User: A leucine on a loop of the bacterial mRNA interferase HigB sits among the strand residues of the site this antibody Fv faces. How does the antibody meet it?

HigB: MRTIKESTLTEYCKQSKYQQAEESVKAWIYEVRFSTWNNAKELKAKYGNASIISSKRVVFNIKGNDYRLIIDIEYKLKIVFVVWFGMHKEYDKIDAKTVSYETSMIR

Starting Fv: VH: QVQLVQSGAEVKKPGSSVKVSCKASGYTFTDYFIHWVRQAPGQGLEWIGVIYPEDGNTAYNQKFKGRATITADKSTSTAYMELSSLRSEDTAVYYCARTDIGFYSLDAIFDVWGQGTLVTVSS VL: QIQLTQSPSSLSASVGDRVTITCSASSSVEYLYWYQQKPGKAPKAWIYKTSNLESGVPSRFSGSGSGTDYTLTISSLQPEDFATYYCQQGYLSDSTFGGGTKVEIK

Computed backbone of the complex, before any changes:
Amino acid sequence: MRTIKESTLTEYCKQSKYQQAEESVKAWIYEVRFSTWNNAKELKAKYGNASIISSKRVVFNIKGNDYRLIIDIEYKLKIVFVVWFGMHKEYDKIDAKTVSYETSMIR
Amino acid sequence: QVQLVQSGAEVKKPGSSVKVSCKASGYTFTDYFIHWVRQAPGQGLEWIGVIYPEDGNTAYNQKFKGRATITADKSTSTAYMELSSLRSEDTAVYYCARTDIGFYSLDAIFDVWGQGTLVTVSS
Amino acid sequence: QIQLTQSPSSLSASVGDRVTITCSASSSVEYLYWYQQKPGKAPKAWIYKTSNLESGVPSRFSGSGSGTDYTLTISSLQPEDFATYYCQQGYLSDSTFGGGTKVEIK
């Protein structure tokens, strides 16, 4: 599957407070490239710790419980959209169901 | 200047196929999804499907699955839609249109349209 | 697949009239989009994200709604507003259009 955009996520992790996540984020990007999930059940089978928020929205744990990655997924087109990334404490301050890429600080 | 330029009108017999082209210019072709939409005479708009030109992945309206094939050629910045097993009901103007990859489901407007291609299917 | 029902299918009105077009979805959608199409021309993007006018769209146009019920309003109809208006909803792989509303000037 293709992540849109990988560079947005990797450049964001060059910030000092996210730099510890960079290696784990690159590993996640690599795994997604070689994945072909057709639905949330297949995704959850691979990522047991992922939270299925809606029919398209998924929250991943990055580097254990330290970071959260919110994505929107288009299964038919094999596309993953990066919506939001941050530390666990930052995630507790947002509404994961309603945060948009347009209002996300990752943008 | 951003534009989508389509191939010319075609007249086809029932049972044949048609392939319409859509050439993009004035923007980065792989930054936008290409959709195909048709309009029968005096009728509304009907979505056919979409392609992501970067990797060639497609999705189709179920009504057209098995008859429609959407492709893209990155080297020429051109998308194609082929419709097979043509019937008289397939007589329509066929449009290509784009949506920004940077738009998630919240902002999926078709911001630029091709001029349309009339396909007439008659016996 | 979400169906969009536009009402009315056609209307005739005088210059200066207030015109309201409705679009009803079979289930809740987050945003609705509107297109203007003049005879023999491709559709034009008109209103995005329910209420935002595209560049060059006159301020007499407005969009509103939420959930399943959406409207396009022309506050004072002008001769150049003669067109068919389509609503659209959907994400990249599941786009659907309303049946259209033809606006004719008396």
């Amino acid at each position: 599957m293709r992540t849109i955009k990988e560079s947005t996520l990797t450049e964001y992790c060059k910030q000092s407070k996210y730099q510890q996540a960079e290696e784990s984020v690159k590993a996640w990007i690599y795994e997604v490239r070689f994945s072909t999930w057709n639905n949330a059940k297949e995704l959850k089978a691979k990522y047991g710790n992922a939270s299925i928020i809606s029919s398209k929205r998924v929250v991943f744990n990055i580097k254990g419980n330290d970071y959260r990655l919110i994505i929107d997924i288009e299964y038919k087109l094999k596309i993953v959209f990066v919506v939001w990334f941050g530390m666990h404490k930052e995630y507790d301050k947002i509404d994961a169901k309603t945060v948009s890429y347009e209002t996300s600080m990752i943008r | 200047q951003v534009q989508l330029v389509q191939s010319g009108a075609e007249v086809k017999k029932p049972g044949s196929s048609v392939k319409v082209s859509c050439k993009a210019s004035g923007y980065t072709f792989t930054d936008y999804f290409i959709h195909w939409v048709r309009q029968a005479p005096g009728q509304g708009l009907e979505w056919i499907g979409v392609i992501y030109p970067e990797d060639g992945n497609t999705a189709y309206n179920q009504k057209f699955k098995g008859r429609a094939t959407i492709t893209a050629d990155k080297s020429t910045s051109t998308a194609y839609m082929e419709l097979s097993s043509l019937r008289s009901e397939d007589t329509a103007v066929y449009y290509c249109a784009r949506t920004d990859i940077g738009f998630y489901s919240l902002d999926a407007i078709f911001d630029v349209w091709g001029q349309g291609t009339l396909v007439t299917v008659s016996s | 697949q979400i169906q969009l029902t536009q009402s009315p299918s056609s209307l005739s009105a005088s210059v200066g009239d207030r015109v309201t077009i409705t679009c009803s979805a079979s289930s809740s959608v987050e945003y609705l989009y509107w297109y203007q199409q003049k005879p023999g021309k491709a559709p034009k993007a008109w209103i995005y994200k329910t209420s935002n006018l595209e560049s060059g769209v006159p301020s007499r146009f407005s969009g509103s709604g939420s959930g399943t019920d959406y409207t396009l309003t022309i506050s004072s109809l002008q001769p150049e507003d003669f067109a068919t208006y389509y609503c659209q909803q959907g994400y990249l792989s599941d786009s659907t259009f309303g049946g259209g509303t033809k606006v004719e000037i008396k």

Reply: That leucine, L77, lies against H:F33, H:V50, H:N57, H:A59 and L:L92. H: and L: mark the antibody's heavy and light chains, unprefixed residues are HigB's, and numbering is sequential along each chain. All structures and binding effects here come from computation rather than experiment.

User: What does H:V50M do?

Reply: It is predicted to destabilize the complex severely. In CDR-H2, valine rests against L77. The methionine variant has no reliable pose, so crowding by the longer side chain is only a guess.

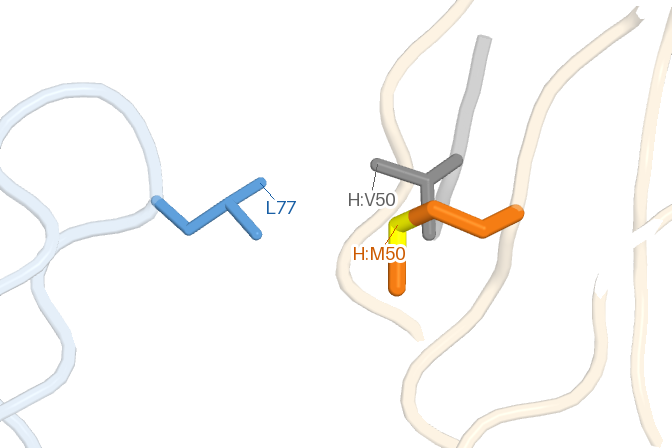
H:V50M beside L77, with the old side chain gray, the new one orange and target residues blue. The close-ups each come from a single predicted structure, whose polar contacts are dashed; the description keeps to bonds found in a majority of the models.

User: And H:Y104G, in CDR-H3?

Reply: This is expected to enhance affinity, and the variant becomes the parent, the design on which further mutations build. Tyrosine lies against Y101, whereas glycine only grazes F81, V82, V83 and Y101. Removing the ring may let this version of the loop settle differently.

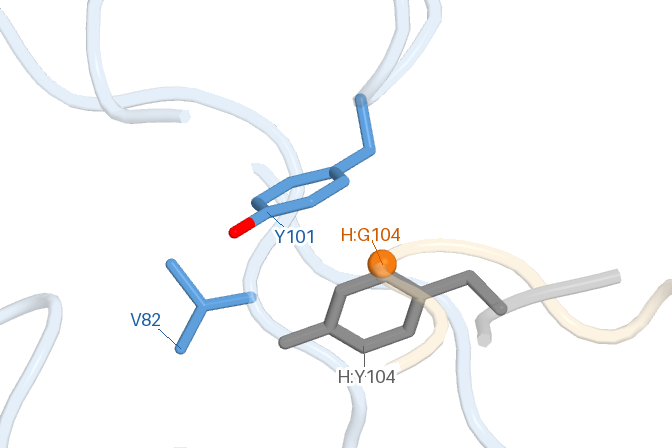
H:Y104G near V82 and Y101, with the old binder overlaid on the new pose.

User: What about H:G102R in the same loop?

Reply: Predicted affinity holds about level, so the parent stays. Glycine brushes Y101, and arginine adds just a glancing touch on I4, while H:L106 loses its packing against K56.

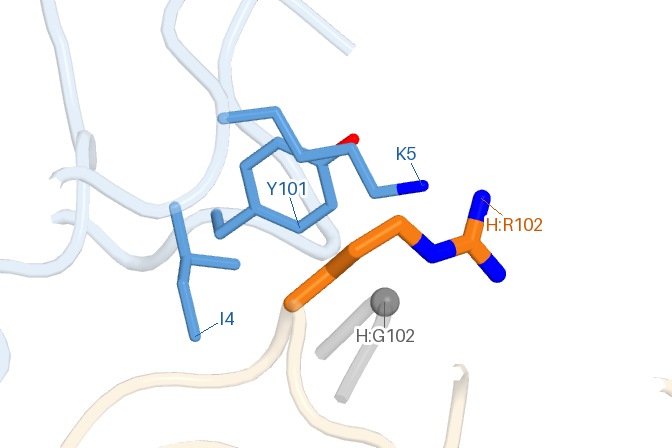
H:G102R with I4, K5 and Y101.

User: How does H:F103D fare?

Reply: It is expected to reduce affinity. Phenylalanine in CDR-H3 skims I4, F81 and Y101; aspartate meets Y101 and forms a salt bridge with K5. Stripping water from the carboxylate may cost more than that bridge returns.

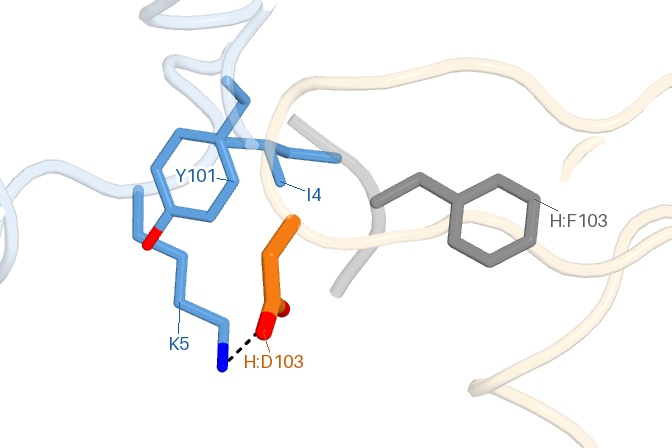
H:F103D with I4, K5 and Y101.

User: In CDR-L3, what happens with L:Y91L?

Reply: The complex is predicted to be about as stable as before. Tyrosine leans on K56 and leucine hardly reaches it, suggesting that this contact contributes little.

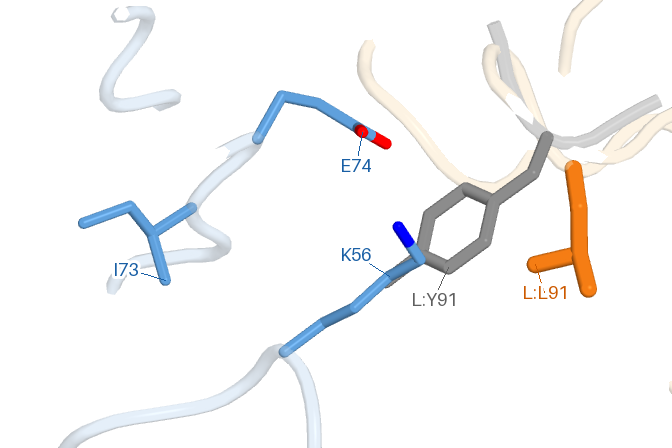
L:Y91L near K56, I73 and E74.

User: And H:I101G?

Reply: The mutation is predicted to destabilize the complex. This CDR-H3 isoleucine makes a hydrophobic contact with I4 that glycine cannot replace, a plausible cause. The salt bridge from L:K49 to E102 also goes, although L:S93 gains contact with L77.

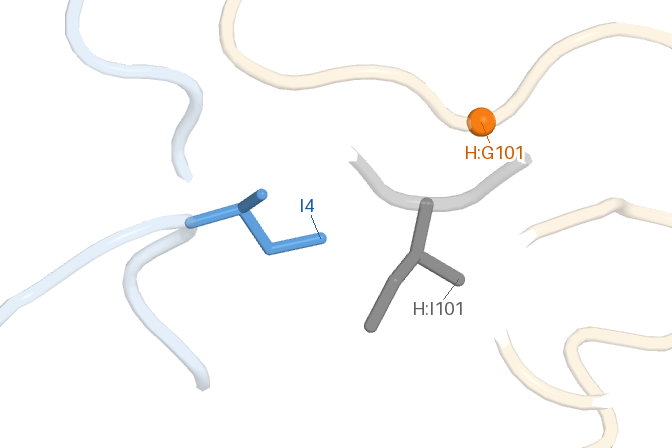
H:I101G beside I4.

User: What does L:Y91W do?

Reply: Little change in affinity is expected. Tryptophan keeps tyrosine's K56 contact and spreads over D72, I73, E74 and F81. However, H:L106 leaves K56 and L:K49 loses its bridge to E102, so gains and losses may cancel.

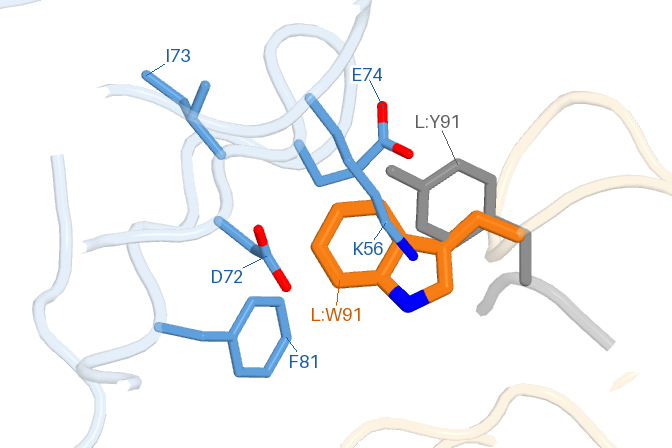
L:Y91W with K56, D72, I73, E74 and F81.

User: And a polar side chain there, L:Y91Q?

Reply: Predicted stability is again essentially unchanged, and tyrosine stays. Glutamine gives up K56 and finds no lasting partner, further suggesting a tolerant position.

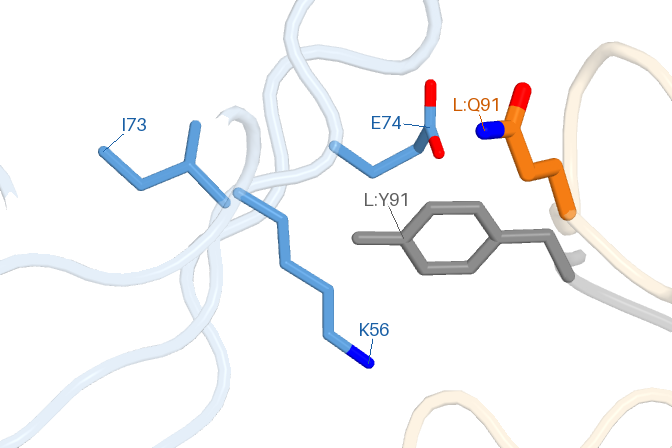
L:Y91Q near K56, I73 and E74.

User: What about H:Y52Q/H:G104L/H:L106F together?

Reply: Together they are expected to reduce affinity. H:Y52 in CDR-H2 covers R2, I4 and I79, but glutamine keeps only I79, and the H:D55 salt bridge to R2 disappears. H:L104 loses glycine's faint contacts, while H:F106 adds E74 to leucine's K56, D72 and F81. A looser hold around R2 could be responsible, but no mutation is isolated.

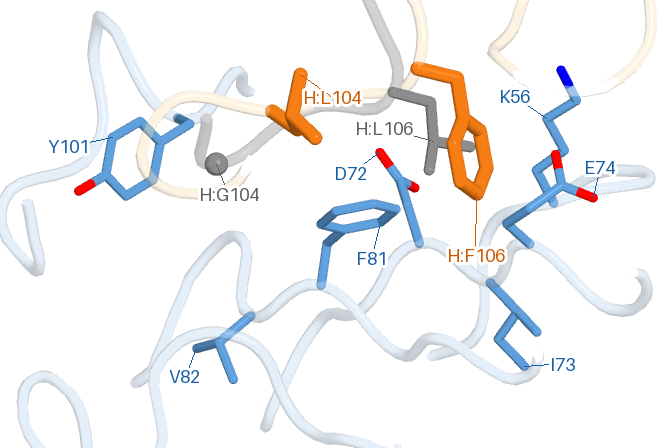
H:L106F and H:G104L among K56, D72, E74, F81 and Y101.

User: And H:F33L/L:E30K/L:G90A?

Reply: This variant is predicted to stabilize the complex and becomes the parent. In CDR-H1, phenylalanine has been lying on I79 and F81, whereas leucine sits against L77. In CDR-L1, a glutamate without steady contacts becomes a lysine near R57, ordinarily a repulsive pairing. Neither L:G90 nor L:A90 engages HigB.

Elsewhere, H:I101 gains F81, L:S93 gains L77, and H:G102 makes a backbone hydrogen bond to K5, while H:L106 leaves K56. Improved hydrophobic fit may outweigh the repulsion, though the credit belongs to the set.

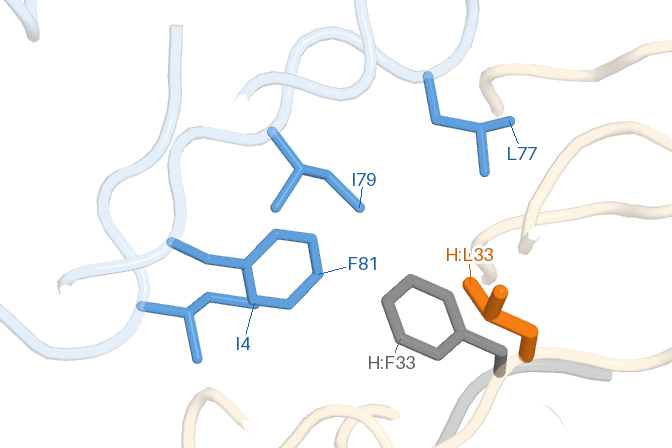
H:F33L with I4, L77, I79 and F81.

User: How does H:G104F/H:L106N/L:S93W compare?

Reply: A large reduction in affinity is expected. H:F104, like glycine, only skims the target, and H:N106 abandons leucine's packing on D72 and F81. L:S93 hydrogen-bonds to E74 and touches K76 and L77; tryptophan lies against E74, L77 and F81 without those bonds. L:L92 also trades E74 for K56, and H:G102 loses its K5 bond. Disruption around E74 and F81 is a plausible cause, though the mutations cannot be separated.

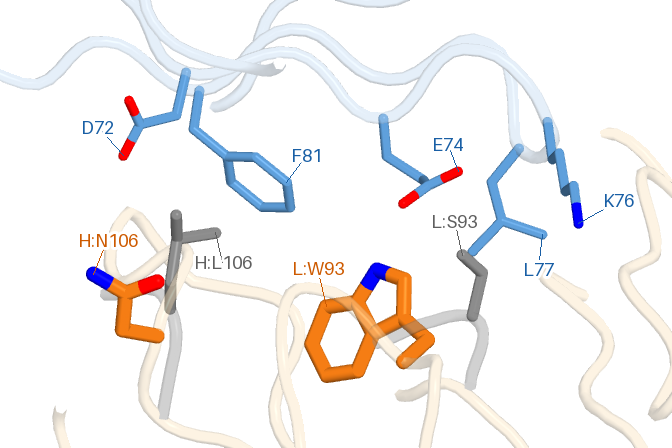
L:S93W and H:L106N with D72, E74, K76, L77 and F81.

User: What about H:F103N?

Reply: It is expected to enhance affinity and is carried into the parent. Both side chains merely brush Y101, so the benefit is probably indirect: H:L106 gains K56 and E74, and L:K30 is no longer close to R57, although H:G102 loses its K5 bond. A neutral amide may suit this fringe position better than the earlier aspartate, though the parents differ.

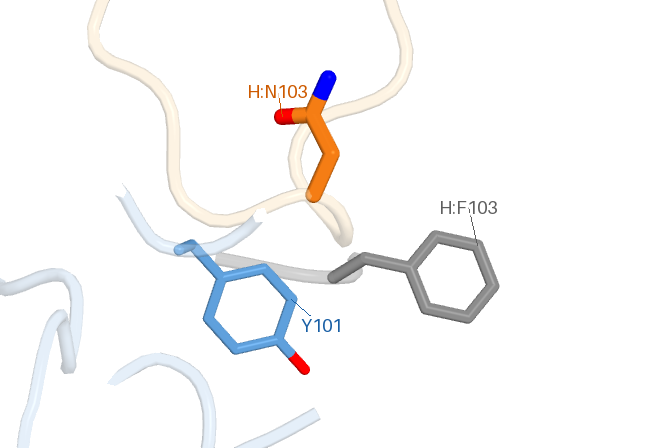
H:F103N beside Y101.

User: And H:L106Y?

Reply: Tyrosine here is predicted to destabilize the complex. Leucine fits against K56, D72, E74 and F81; tyrosine hydrogen-bonds to E74 but keeps only the F81 packing. L:S93 loses K76 and L:K30 approaches R57 again. The new bond apparently cannot compensate, even with H:G102 bonding to K5 and L:Y91 reaching K56.

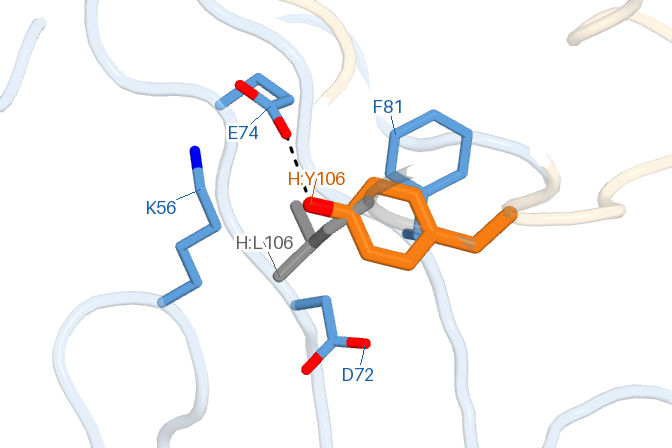
H:L106Y with K56, D72, E74 and F81, the old binder overlaid on the new pose.

User: What does H:V50M do in this parent?

Reply: It is expected to reduce affinity sharply here too. Methionine touches L77 as valine does, but H:N57 loses K78, H:L106 loses E74, and L:K30 nears R57. Both results suggest too little room for a longer side chain.

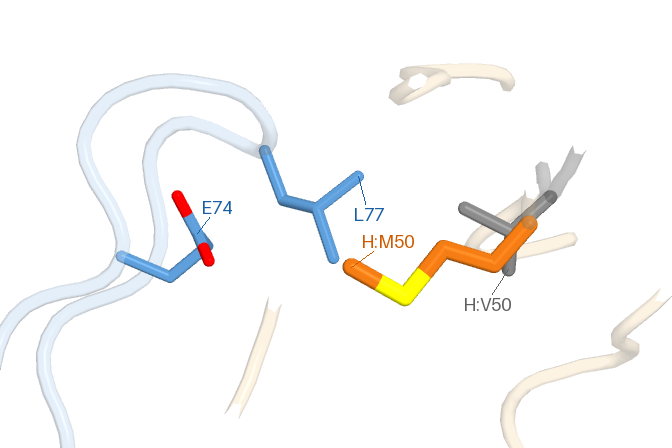
H:V50M with E74 and L77.

User: And H:E54Y, in CDR-H2?

Reply: No clear shift in stability is predicted, so glutamate stays. Either residue lies against R2. That arginine gains a hydrogen bond from H:Y52 and loses its salt bridge with H:D55, perhaps an even exchange.

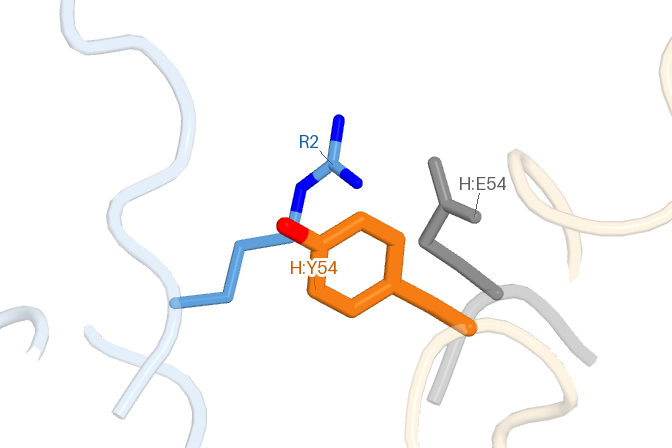
H:E54Y beside R2.

User: What happens with the reversion H:G104Y?

Reply: Affinity is expected to stay much the same, and the parent keeps glycine. Light touches on F81 and Y101 give way to packing against I4, K5 and Y101 and a hydrogen bond to T8. These extra contacts don't explain the flat result. Glycine's earlier advantage seems to depend on the surrounding sequence.

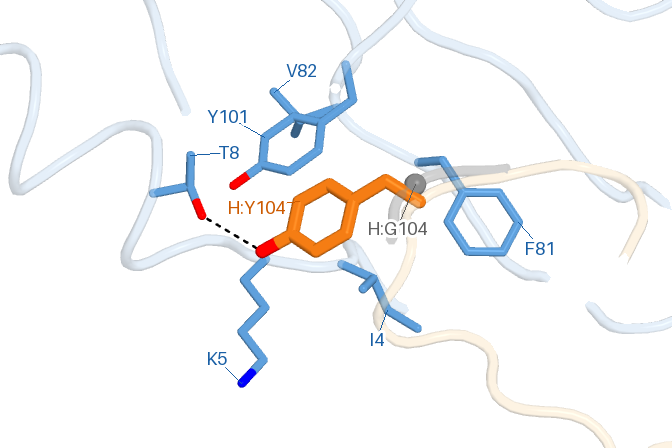
H:G104Y with I4, K5, T8, F81, V82 and Y101.

User: And H:L33F/H:N103Q/H:D107H?

Reply: The combination is predicted to destabilize the complex. H:F33 exchanges leucine's L77 contact for I79 and F81, H:Q103 still only brushes Y101, and neither H:D107 nor H:H107 holds the target. H:A59 and L:L92 pick up L77, but H:E54 loses R2, H:N57 loses K78 and H:I101 loses F81. This fits a preference for H:L33 without isolating it.

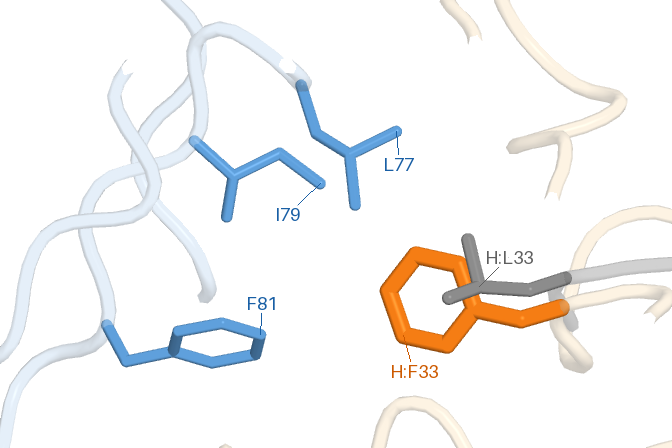
H:L33F with L77, I79 and F81.

User: Which design comes out best overall?

Reply: The one carrying H:F33L/H:F103N/H:Y104G/L:E30K/L:G90A. These mutations are expected to enhance affinity greatly over the start, and the interface is modelled with confidence.

Final Fv: VH: QVQLVQSGAEVKKPGSSVKVSCKASGYTFTDYLIHWVRQAPGQGLEWIGVIYPEDGNTAYNQKFKGRATITADKSTSTAYMELSSLRSEDTAVYYCARTDIGNGSLDAIFDVWGQGTLVTVSS VL: QIQLTQSPSSLSASVGDRVTITCSASSSVKYLYWYQQKPGKAPKAWIYKTSNLESGVPSRFSGSGSGTDYTLTISSLQPEDFATYYCQQAYLSDSTFGGGTKVEIK

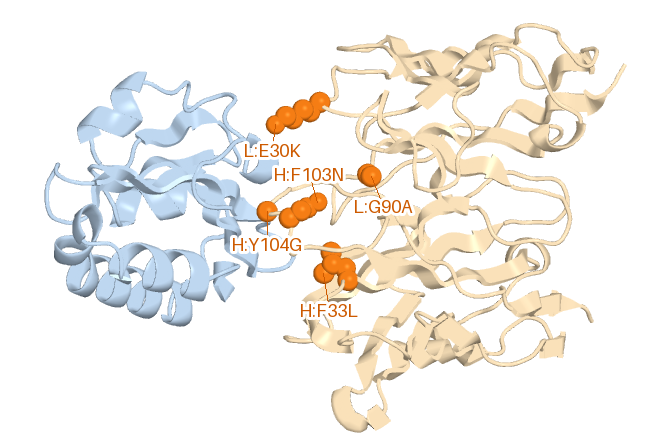
The whole final complex, with HigB pale blue, the Fv pale orange and side chains that differ from the start as orange spheres.

User: So what does this target want from a binder?

Reply: The predictions favor modestly sized aliphatic side chains on its hydrophobic patch: H:L33 and H:V50 against L77, H:I101 against I4 and F81, and H:L106 across F81, K56, D72 and E74. Around these, the favored design places aromatic H:Y52 on R2 and I79, with hydrogen bonds from H:N57 to the L77 backbone and from small, polar L:S93 to E74. Salt bridges join H:D55 to R2 and L:K49 to E102.

At the fringe of CDR-H3, the predictions favor neutral H:N103, while the value of H:G104 depends on context. L:Y91 and H:E54 tolerate the replacements tried. The predictions argue against lengthening H:V50 to methionine, stripping H:I101 to glycine, putting aspartate in place of H:F103, or enlarging H:L106 to tyrosine. Replacing H:Y52 or L:S93 also looks risky, though that evidence comes from combined mutations. Extra contacts alone do not ensure higher predicted affinity, especially when neighboring residues lose theirs.